# Substitutions in a minibinder against MMS19

A binder that lies against a partly greasy, partly charged surface must cover the nonpolar groups without stranding the polar ones. The site considered here, on the MMS19 nucleotide excision repair protein of Oxyrrhis marina, posed that problem: its helices set valine, leucine and tyrosine beside glutamate, aspartate and arginine, with tryptophan and histidine in adjoining loops.

Target sequence: MATIQTMVAWENDCSVQREGGRVLHDLADHYAAAVVDANGNAALMQGLEKHLSDAETVVAILGAIHRLTFHEAARRDFRRRGAVALAADLAREAQTAEVQSSAKRVLRRLVDGPV

Starting binder, 67 residues: MKLAEASSPEGAVEALRELRSKIKSLFEFYKEYMDDDDDDDDDHDDDKEYIEKYFDDKLEEILDEFA

The predicted pose of the binder on its target:
Amino acid sequence: MATIQTMVAWENDCSVQREGGRVLHDLADHYAAAVVDANGNAALMQGLEKHLSDAETVVAILGAIHRLTFHEAARRDFRRRGAVALAADLAREAQTAEVQSSAKRVLRRLVDGPV
Amino acid sequence: MKLAEASSPEGAVEALRELRSKIKSLFEFYKEYMDDDDDDDDDHDDDKEYIEKYFDDKLEEILDEFA
């Protein structure tokens, strides 16, 4: 999936991560399986971890992750990659109210649903 | 512009913004149609299947443009 490949190619550019995250957010409800199959979960986690200091990028990536967690295979994969701990840390240490609310939505999806 | 042909992060951002703009325009069209029709008419079941296929086909066209 070309958006994911682009995010991987420009992993150090926060603007690419932010815009790629926003595209994946808009596509997640229709293409969650394709995102998972193209390693989109790994790309989103890497972009989040590389750009933790940029609140707009964090919010954009968390939005995509949130929508993907409604797909069970994606939800399990995010849990395996440590997204619970990362979302909890982001919610606790949030730079803005928007980062905090975004991180809490993801955390709730990862911990509240069926095991 | 194809995303794989971007030679700079600025080019990649511009292509991603264009892609997102087209996706959002398509989703607004679909949302507006479905919001107006869902409440009141079972006779539109064939129309809903057609519109969903049209939406899916158009979304694939947009994604192919940027692949």

All structures and changes in binding were computed predictions, not laboratory measurements.

In the starting model, the binder's first helix ran from target Trp10 to His30, with binder Arg17 and Arg20 forming salt bridges to target Glu19 and Asp26, respectively. Its second helix met target Leu27, His30 and Tyr31. Each mutant was made from, and compared with, the best design so far, called the incumbent.

## Phe27Leu

Binder Phe27, in the first helix, rested against target Asp26 and His30. Replacing it with leucine was predicted to be harmless, and the incumbent stayed. The leucine kept only the Asp26 contact, while binder Leu59 traded target His30 for target Leu27. An aromatic ring seemed dispensable here.

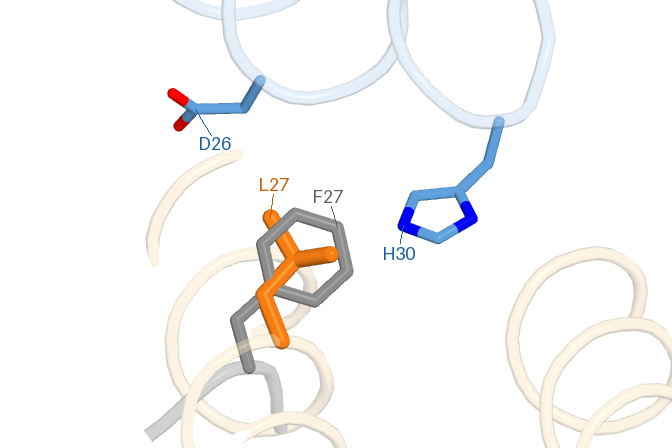
Phe27Leu beside target Asp26 and His30, with the old side chain gray, the new one orange and target residues blue. Dashes in these pictures mark polar contacts in a single prediction; only those that persist from model to model count as bonds in the text.

## Phe55Ser

Binder Phe55 lay against target His30 from the second helix. The serine mutant ranked worse and was discarded. It could not be placed on the target with confidence. A small polar side chain probably could not replace the ring's broad surface, whether against the histidine or within the binder's own fold.

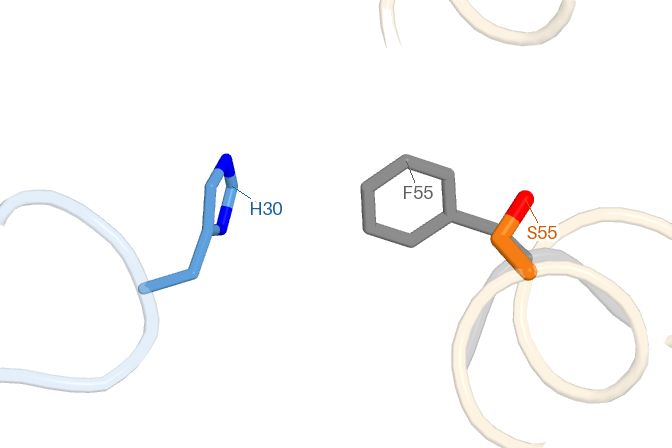
Phe55Ser with target His30.

## Lys24Ser/Phe27Tyr

Both substitutions fell in the binder's first helix, where Lys24 grazed target Asp26 and Phe27 met target Asp26 and His30. The pair left the ranking essentially unchanged and was not kept. Ser24 remained marginal, whereas Tyr27 preserved the packing and hydrogen-bonded to target His30 and the backbone of Asp26. Such bonds may only repay the cost of removing water from the groups involved.

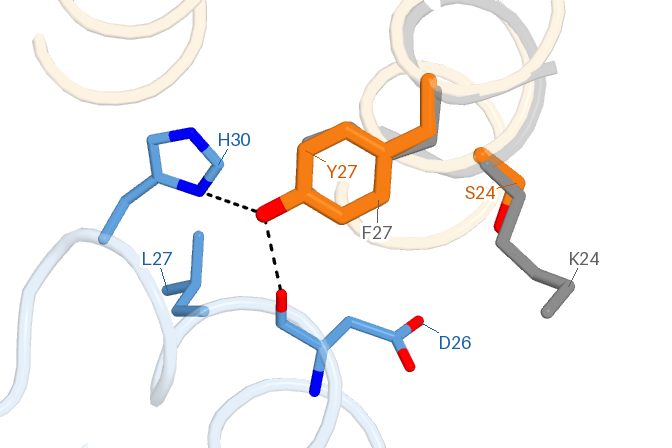
Phe27Tyr and Lys24Ser with target Asp26, Leu27 and His30.

## Leu63Lys

Binder Leu63, late in the second helix, nestled against target Leu27 and Tyr31. Lysine in its place was expected to hurt and was rejected. It only skimmed Tyr31; binder Phe55 and Leu59 also lost target His30, and binder Phe27 lost target Asp26. A charge that prefers water probably suited this nonpolar patch poorly and unsettled the neighboring contacts.

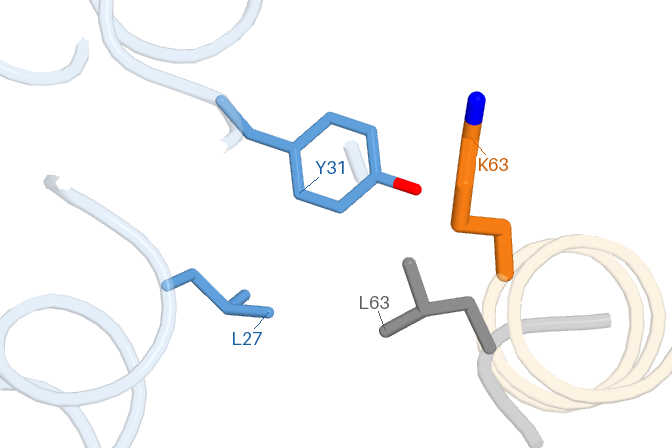
Leu63Lys with target Leu27 and Tyr31.

## Phe27Leu/His44Ala

This mutant altered binder Phe27, which contacted target Asp26 and His30, and binder His44, a second-helix residue with no stable target contact. It ranked level with the incumbent, which remained. The new leucine only brushed Asp26, Ala44 stayed clear of the target, and binder Leu59 gained target Leu27. Neither original side chain appeared essential.

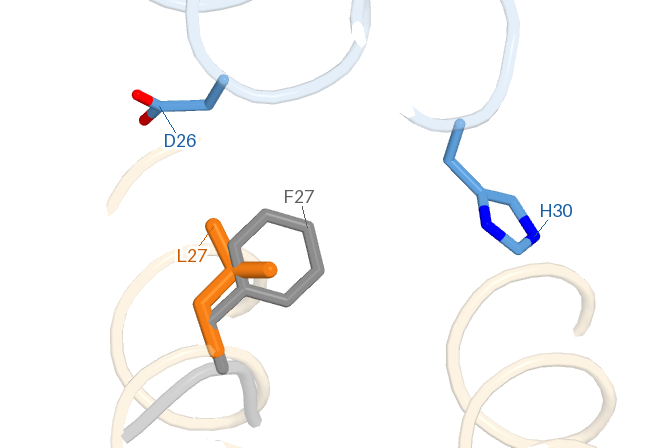
Phe27Leu with target Asp26 and His30.

## Asp46Glu

Binder Asp46, in the second helix, had no lasting contact with the target. Lengthening it to glutamate was predicted to make little difference, so the incumbent stood. The glutamate found no partner either, as might be expected when the same charge is kept away from the interface.

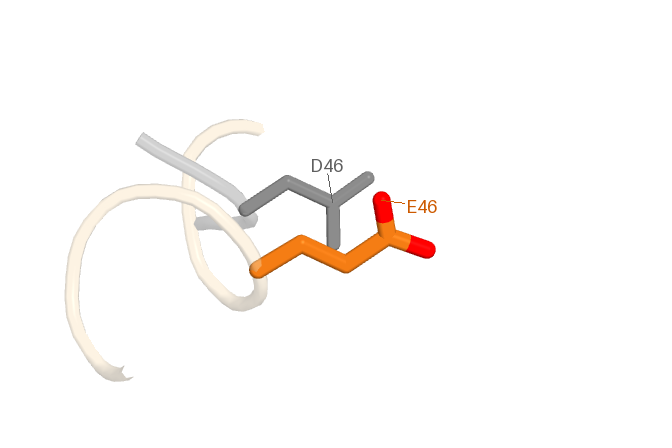
Asp46Glu, with no target residue near enough to be drawn.

## Ser8Thr

In the loop before the first helix, binder Ser8 lightly touched target Trp10. Threonine was predicted to be harmless but was not adopted. Its contact was equally faint, suggesting that the added methyl group covered little of the tryptophan.

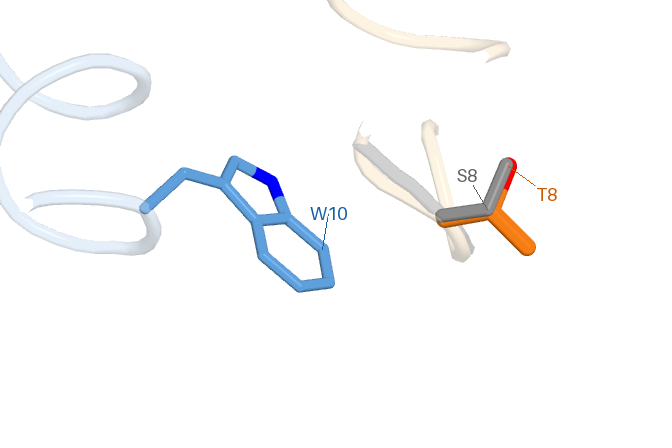
Ser8Thr with target Trp10.

## Ser7Gly/Lys24Gln

Binder Ser7 sat in that same loop at the fringe of target Trp10, and binder Lys24 scarcely reached target Asp26. Together, the substitutions were predicted to be helpful, and the mutant became the incumbent. Gly7 remained peripheral, but Gln24 formed a hydrogen bond to Asp26. An amide can donate such a bond to a carboxylate, and glutamine may have fitted the gap better than lysine. Glycine could also have relaxed the loop, so neither substitution could be credited alone.

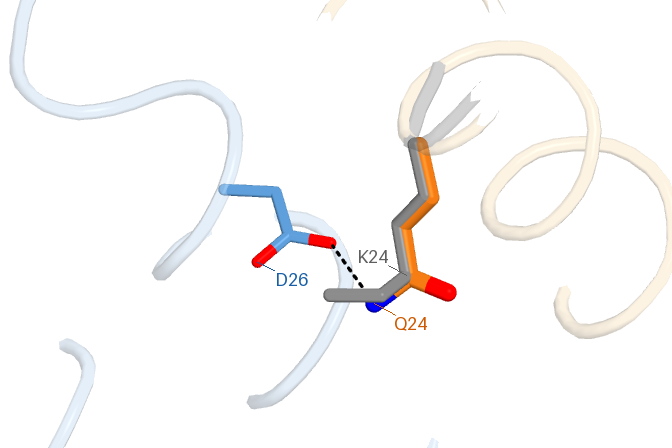
Lys24Gln with target Asp26.

## Arg17Lys

Binder Arg17, in the first helix, packed and formed a salt bridge with target Glu19, but also lay near the like charge of target Arg18. With lysine, the design ranked about the same and was set aside. Lys17 kept the packing while losing both the salt bridge and the close approach to Arg18. The lost attraction and the relieved repulsion may have canceled.

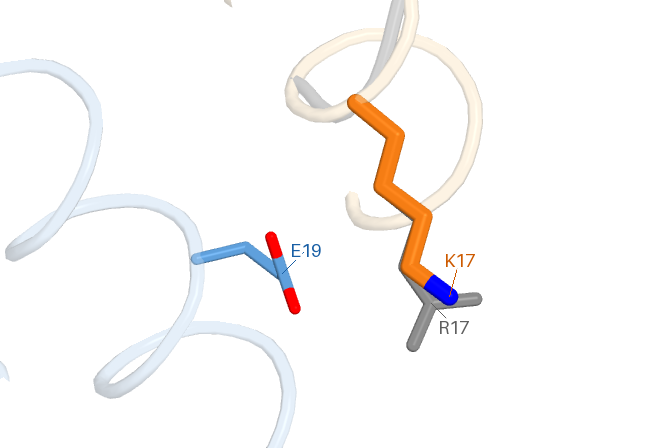
Arg17Lys with target Glu19.

## Phe27His

Binder Phe27, still lying against target Asp26 and His30, was changed to histidine. The substitution was expected neither to help nor to hurt, and the incumbent held. The smaller, more polar ring contacted only Asp26, again suggesting that reaching His30 from this position mattered little.

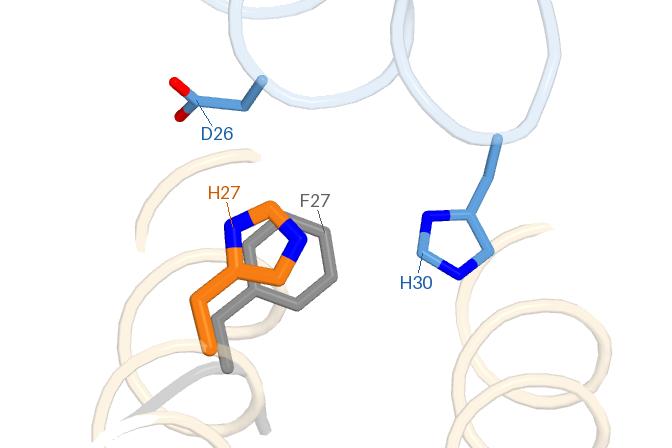
Phe27His with target Asp26 and His30.

## Asp56Ile

Binder Asp56, in the second helix, made no consistent contact with the target. The isoleucine mutant ranked better and took over as incumbent. Ile56 packed against target His30 and Tyr31, and binder Arg20 added packing with target Asp26, although binder Leu59 lost target His30 and Leu63 lost target Leu27. The gain belonged to this single substitution, probably because a branched hydrocarbon could cover ring surfaces that a water-seeking carboxylate had left unused.

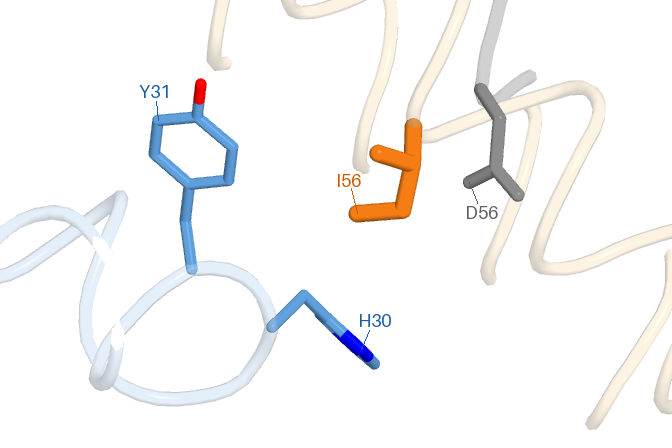
Asp56Ile with target His30 and Tyr31.

## Ala12Tyr/Tyr30Leu

In the binder's first helix, Ala12 sat just within reach of target Thr6, Trp10 and Val16, while Tyr30 leaned on target His30. The double mutant ranked far worse and was dropped. No reliable bound arrangement emerged. Tyrosine may have been too bulky for the alanine's space, or leucine may have lost useful ring packing; the effects could not be separated.

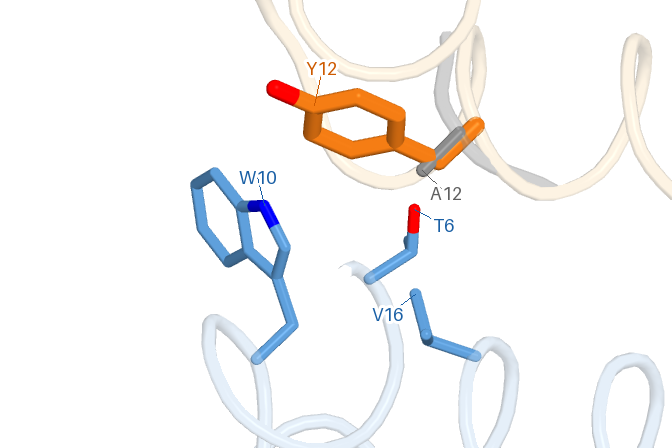
Ala12Tyr with target Thr6, Trp10 and Val16.

## Ile56Pro/Ala67Phe

Binder Ile56 covered target His30 and Tyr31, and the binder's terminal Ala67 grazed target Ala2. This combination was predicted to be very harmful, leaving the incumbent in place. The position of the bound mutant was uncertain. Proline lacks the backbone hydrogen needed within a helix and plausibly distorted the second one, though the added phenylalanine might also have contributed.

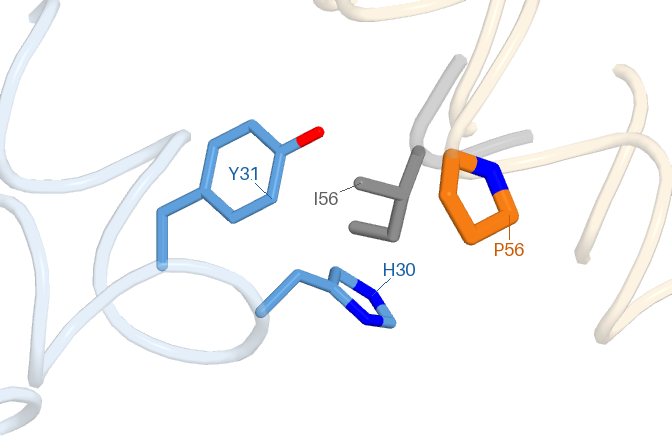
Ile56Pro with target His30 and Tyr31.

## Arg20Met/Ile23Ser/Gln24Phe

These substitutions clustered in the binder's first helix. Arg20 formed a salt bridge to target Asp26 and packed against it, Val23 and the like-charged Arg22; binder Ile23 met target Leu27; and binder Gln24 hydrogen-bonded to target Asp26. The mutant was expected to hurt binding severely and was rejected. It gave no trustworthy model of the complex. Removing the aspartate's polar partners while shrinking a hydrophobic side chain probably mismatched both kinds of surface, but individual blame could not be assigned.

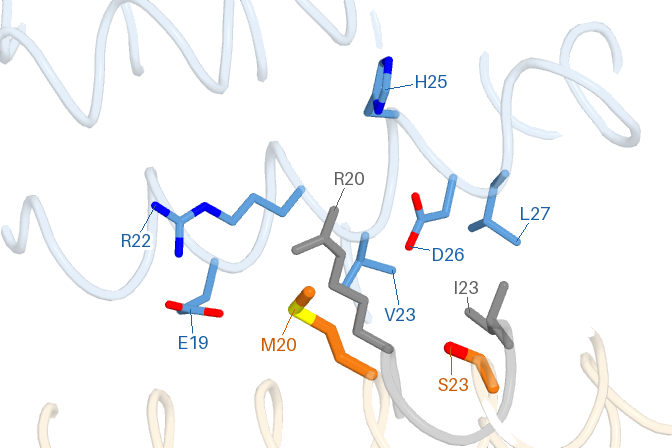
Arg20Met and Ile23Ser with target Glu19, Arg22, Val23, His25, Asp26 and Leu27.

## Leu3Phe/Phe27Val

In the incumbent, binder Leu3 touched target Ala2 from the opening loop, and binder Phe27 touched target His30. The mutant ranked worse and was not retained. Phe3 reached target Ala2 and Thr3, while Val27 only skimmed target Asp26. Binder Leu16, Ile23 and Leu63 gained target Val16, Asp26 and Leu27, respectively, and binder Arg20 lost its packing on Asp26. These contacts did not clearly explain the decline. Valine's low helix propensity was one possible cause, and the larger ring at binder position 3 another.

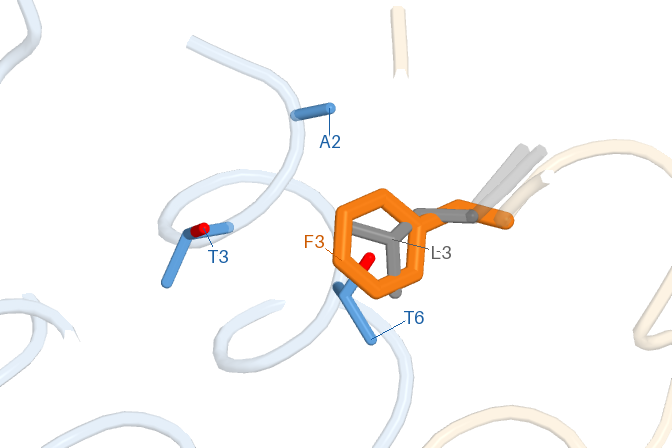
Leu3Phe with target Ala2, Thr3 and Thr6.

## Phe27Leu/Glu52His/Asp57Glu

Binder Phe27 rested on target His30. In the binder's second helix, Glu52 barely reached that histidine and Asp57 had no steady partner on the target. The three substitutions together were expected to help, and all passed into the new incumbent. Binder Leu27 packed against target Asp26, His52 remained marginal, and Glu57 stayed off the interface. Binder Leu63 regained target Leu27, while Ile56 lost target His30.

The contacts offered no clear explanation. Phe27Leu alone had been neutral in the starting design, so the benefit may have involved the other substitutions, such as glutamate's greater helix propensity, or the altered background.

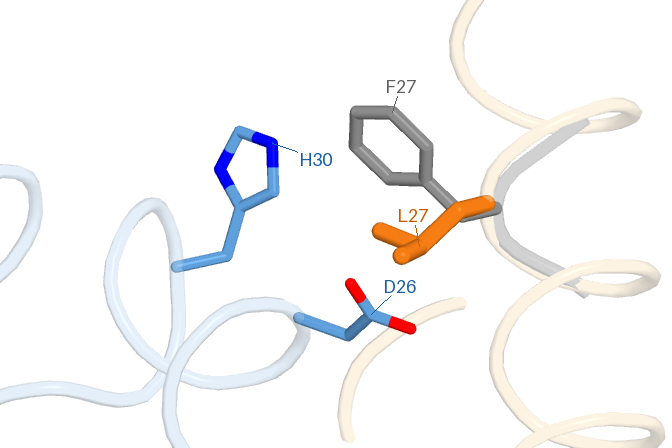
Phe27Leu with target Asp26 and His30.

## Ala12Leu/Arg20Tyr/Ile23Thr

Along the binder's first helix, Ala12 lay at the edge of target Thr6, Trp10 and Val16. Binder Arg20 packed against target Arg22, Val23 and Asp26, forming a salt bridge with the aspartate, and binder Ile23 contacted target Leu27. The mutant ranked far worse, and the incumbent survived. No confident placement was obtained. Crowding at position 12, loss of charge at 20 and added polarity at 23 were all plausible causes, though none was tested alone.

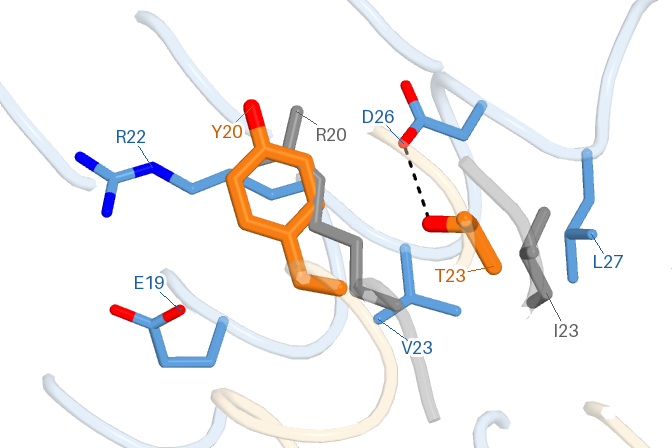
Arg20Tyr and Ile23Thr with target Glu19, Arg22, Val23, Asp26 and Leu27.

## The final design

The best design carried Ser7Gly/Lys24Gln/Phe27Leu/Glu52His/Asp56Ile/Asp57Glu. It ranked far better than the starting binder, and its interface was predicted with confidence.

Final sequence: MKLAEAGSPEGAVEALRELRSKIQSLLEFYKEYMDDDDDDDDDHDDDKEYIHKYFIEKLEEILDEFA

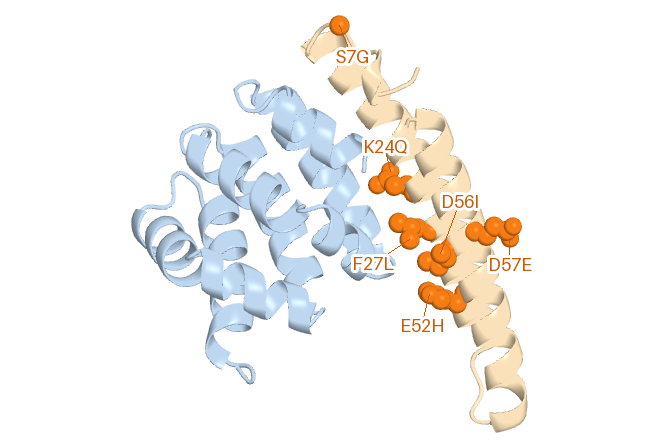
The final complex, with the target pale blue, the binder pale orange and side chains that differ from the start as orange spheres.

## What this target wants from a binder

The predictions favored hydrophobic cover for target Leu27, His30 and Tyr31. The best single-substitution evidence supported a large nonpolar side chain at binder position 55 and aliphatic ones at 56 and 63. Binder Ile23, Tyr30 and Leu59 completed this patch, and Glu60 hydrogen-bonded to target Tyr31. Binder Leu3, Pro9, Val13, Leu16 and Leu19 extended the modeled packing along the target, although none was varied alone.

At target Asp26, the favored arrangement was a positive charge from binder Arg20 and a hydrogen bond from binder Gln24, on evidence from combined substitutions. Binder position 17 accepted arginine or lysine opposite target Glu19, and position 27 tolerated phenylalanine, leucine, tyrosine or histidine.

The predictions argued against serine at binder position 55 and lysine at 63. Less certainly, because these changes came with others, they disfavored bulk at 12, proline at 56, small polar residues at 23, and removal of the side chains that paired with target Asp26.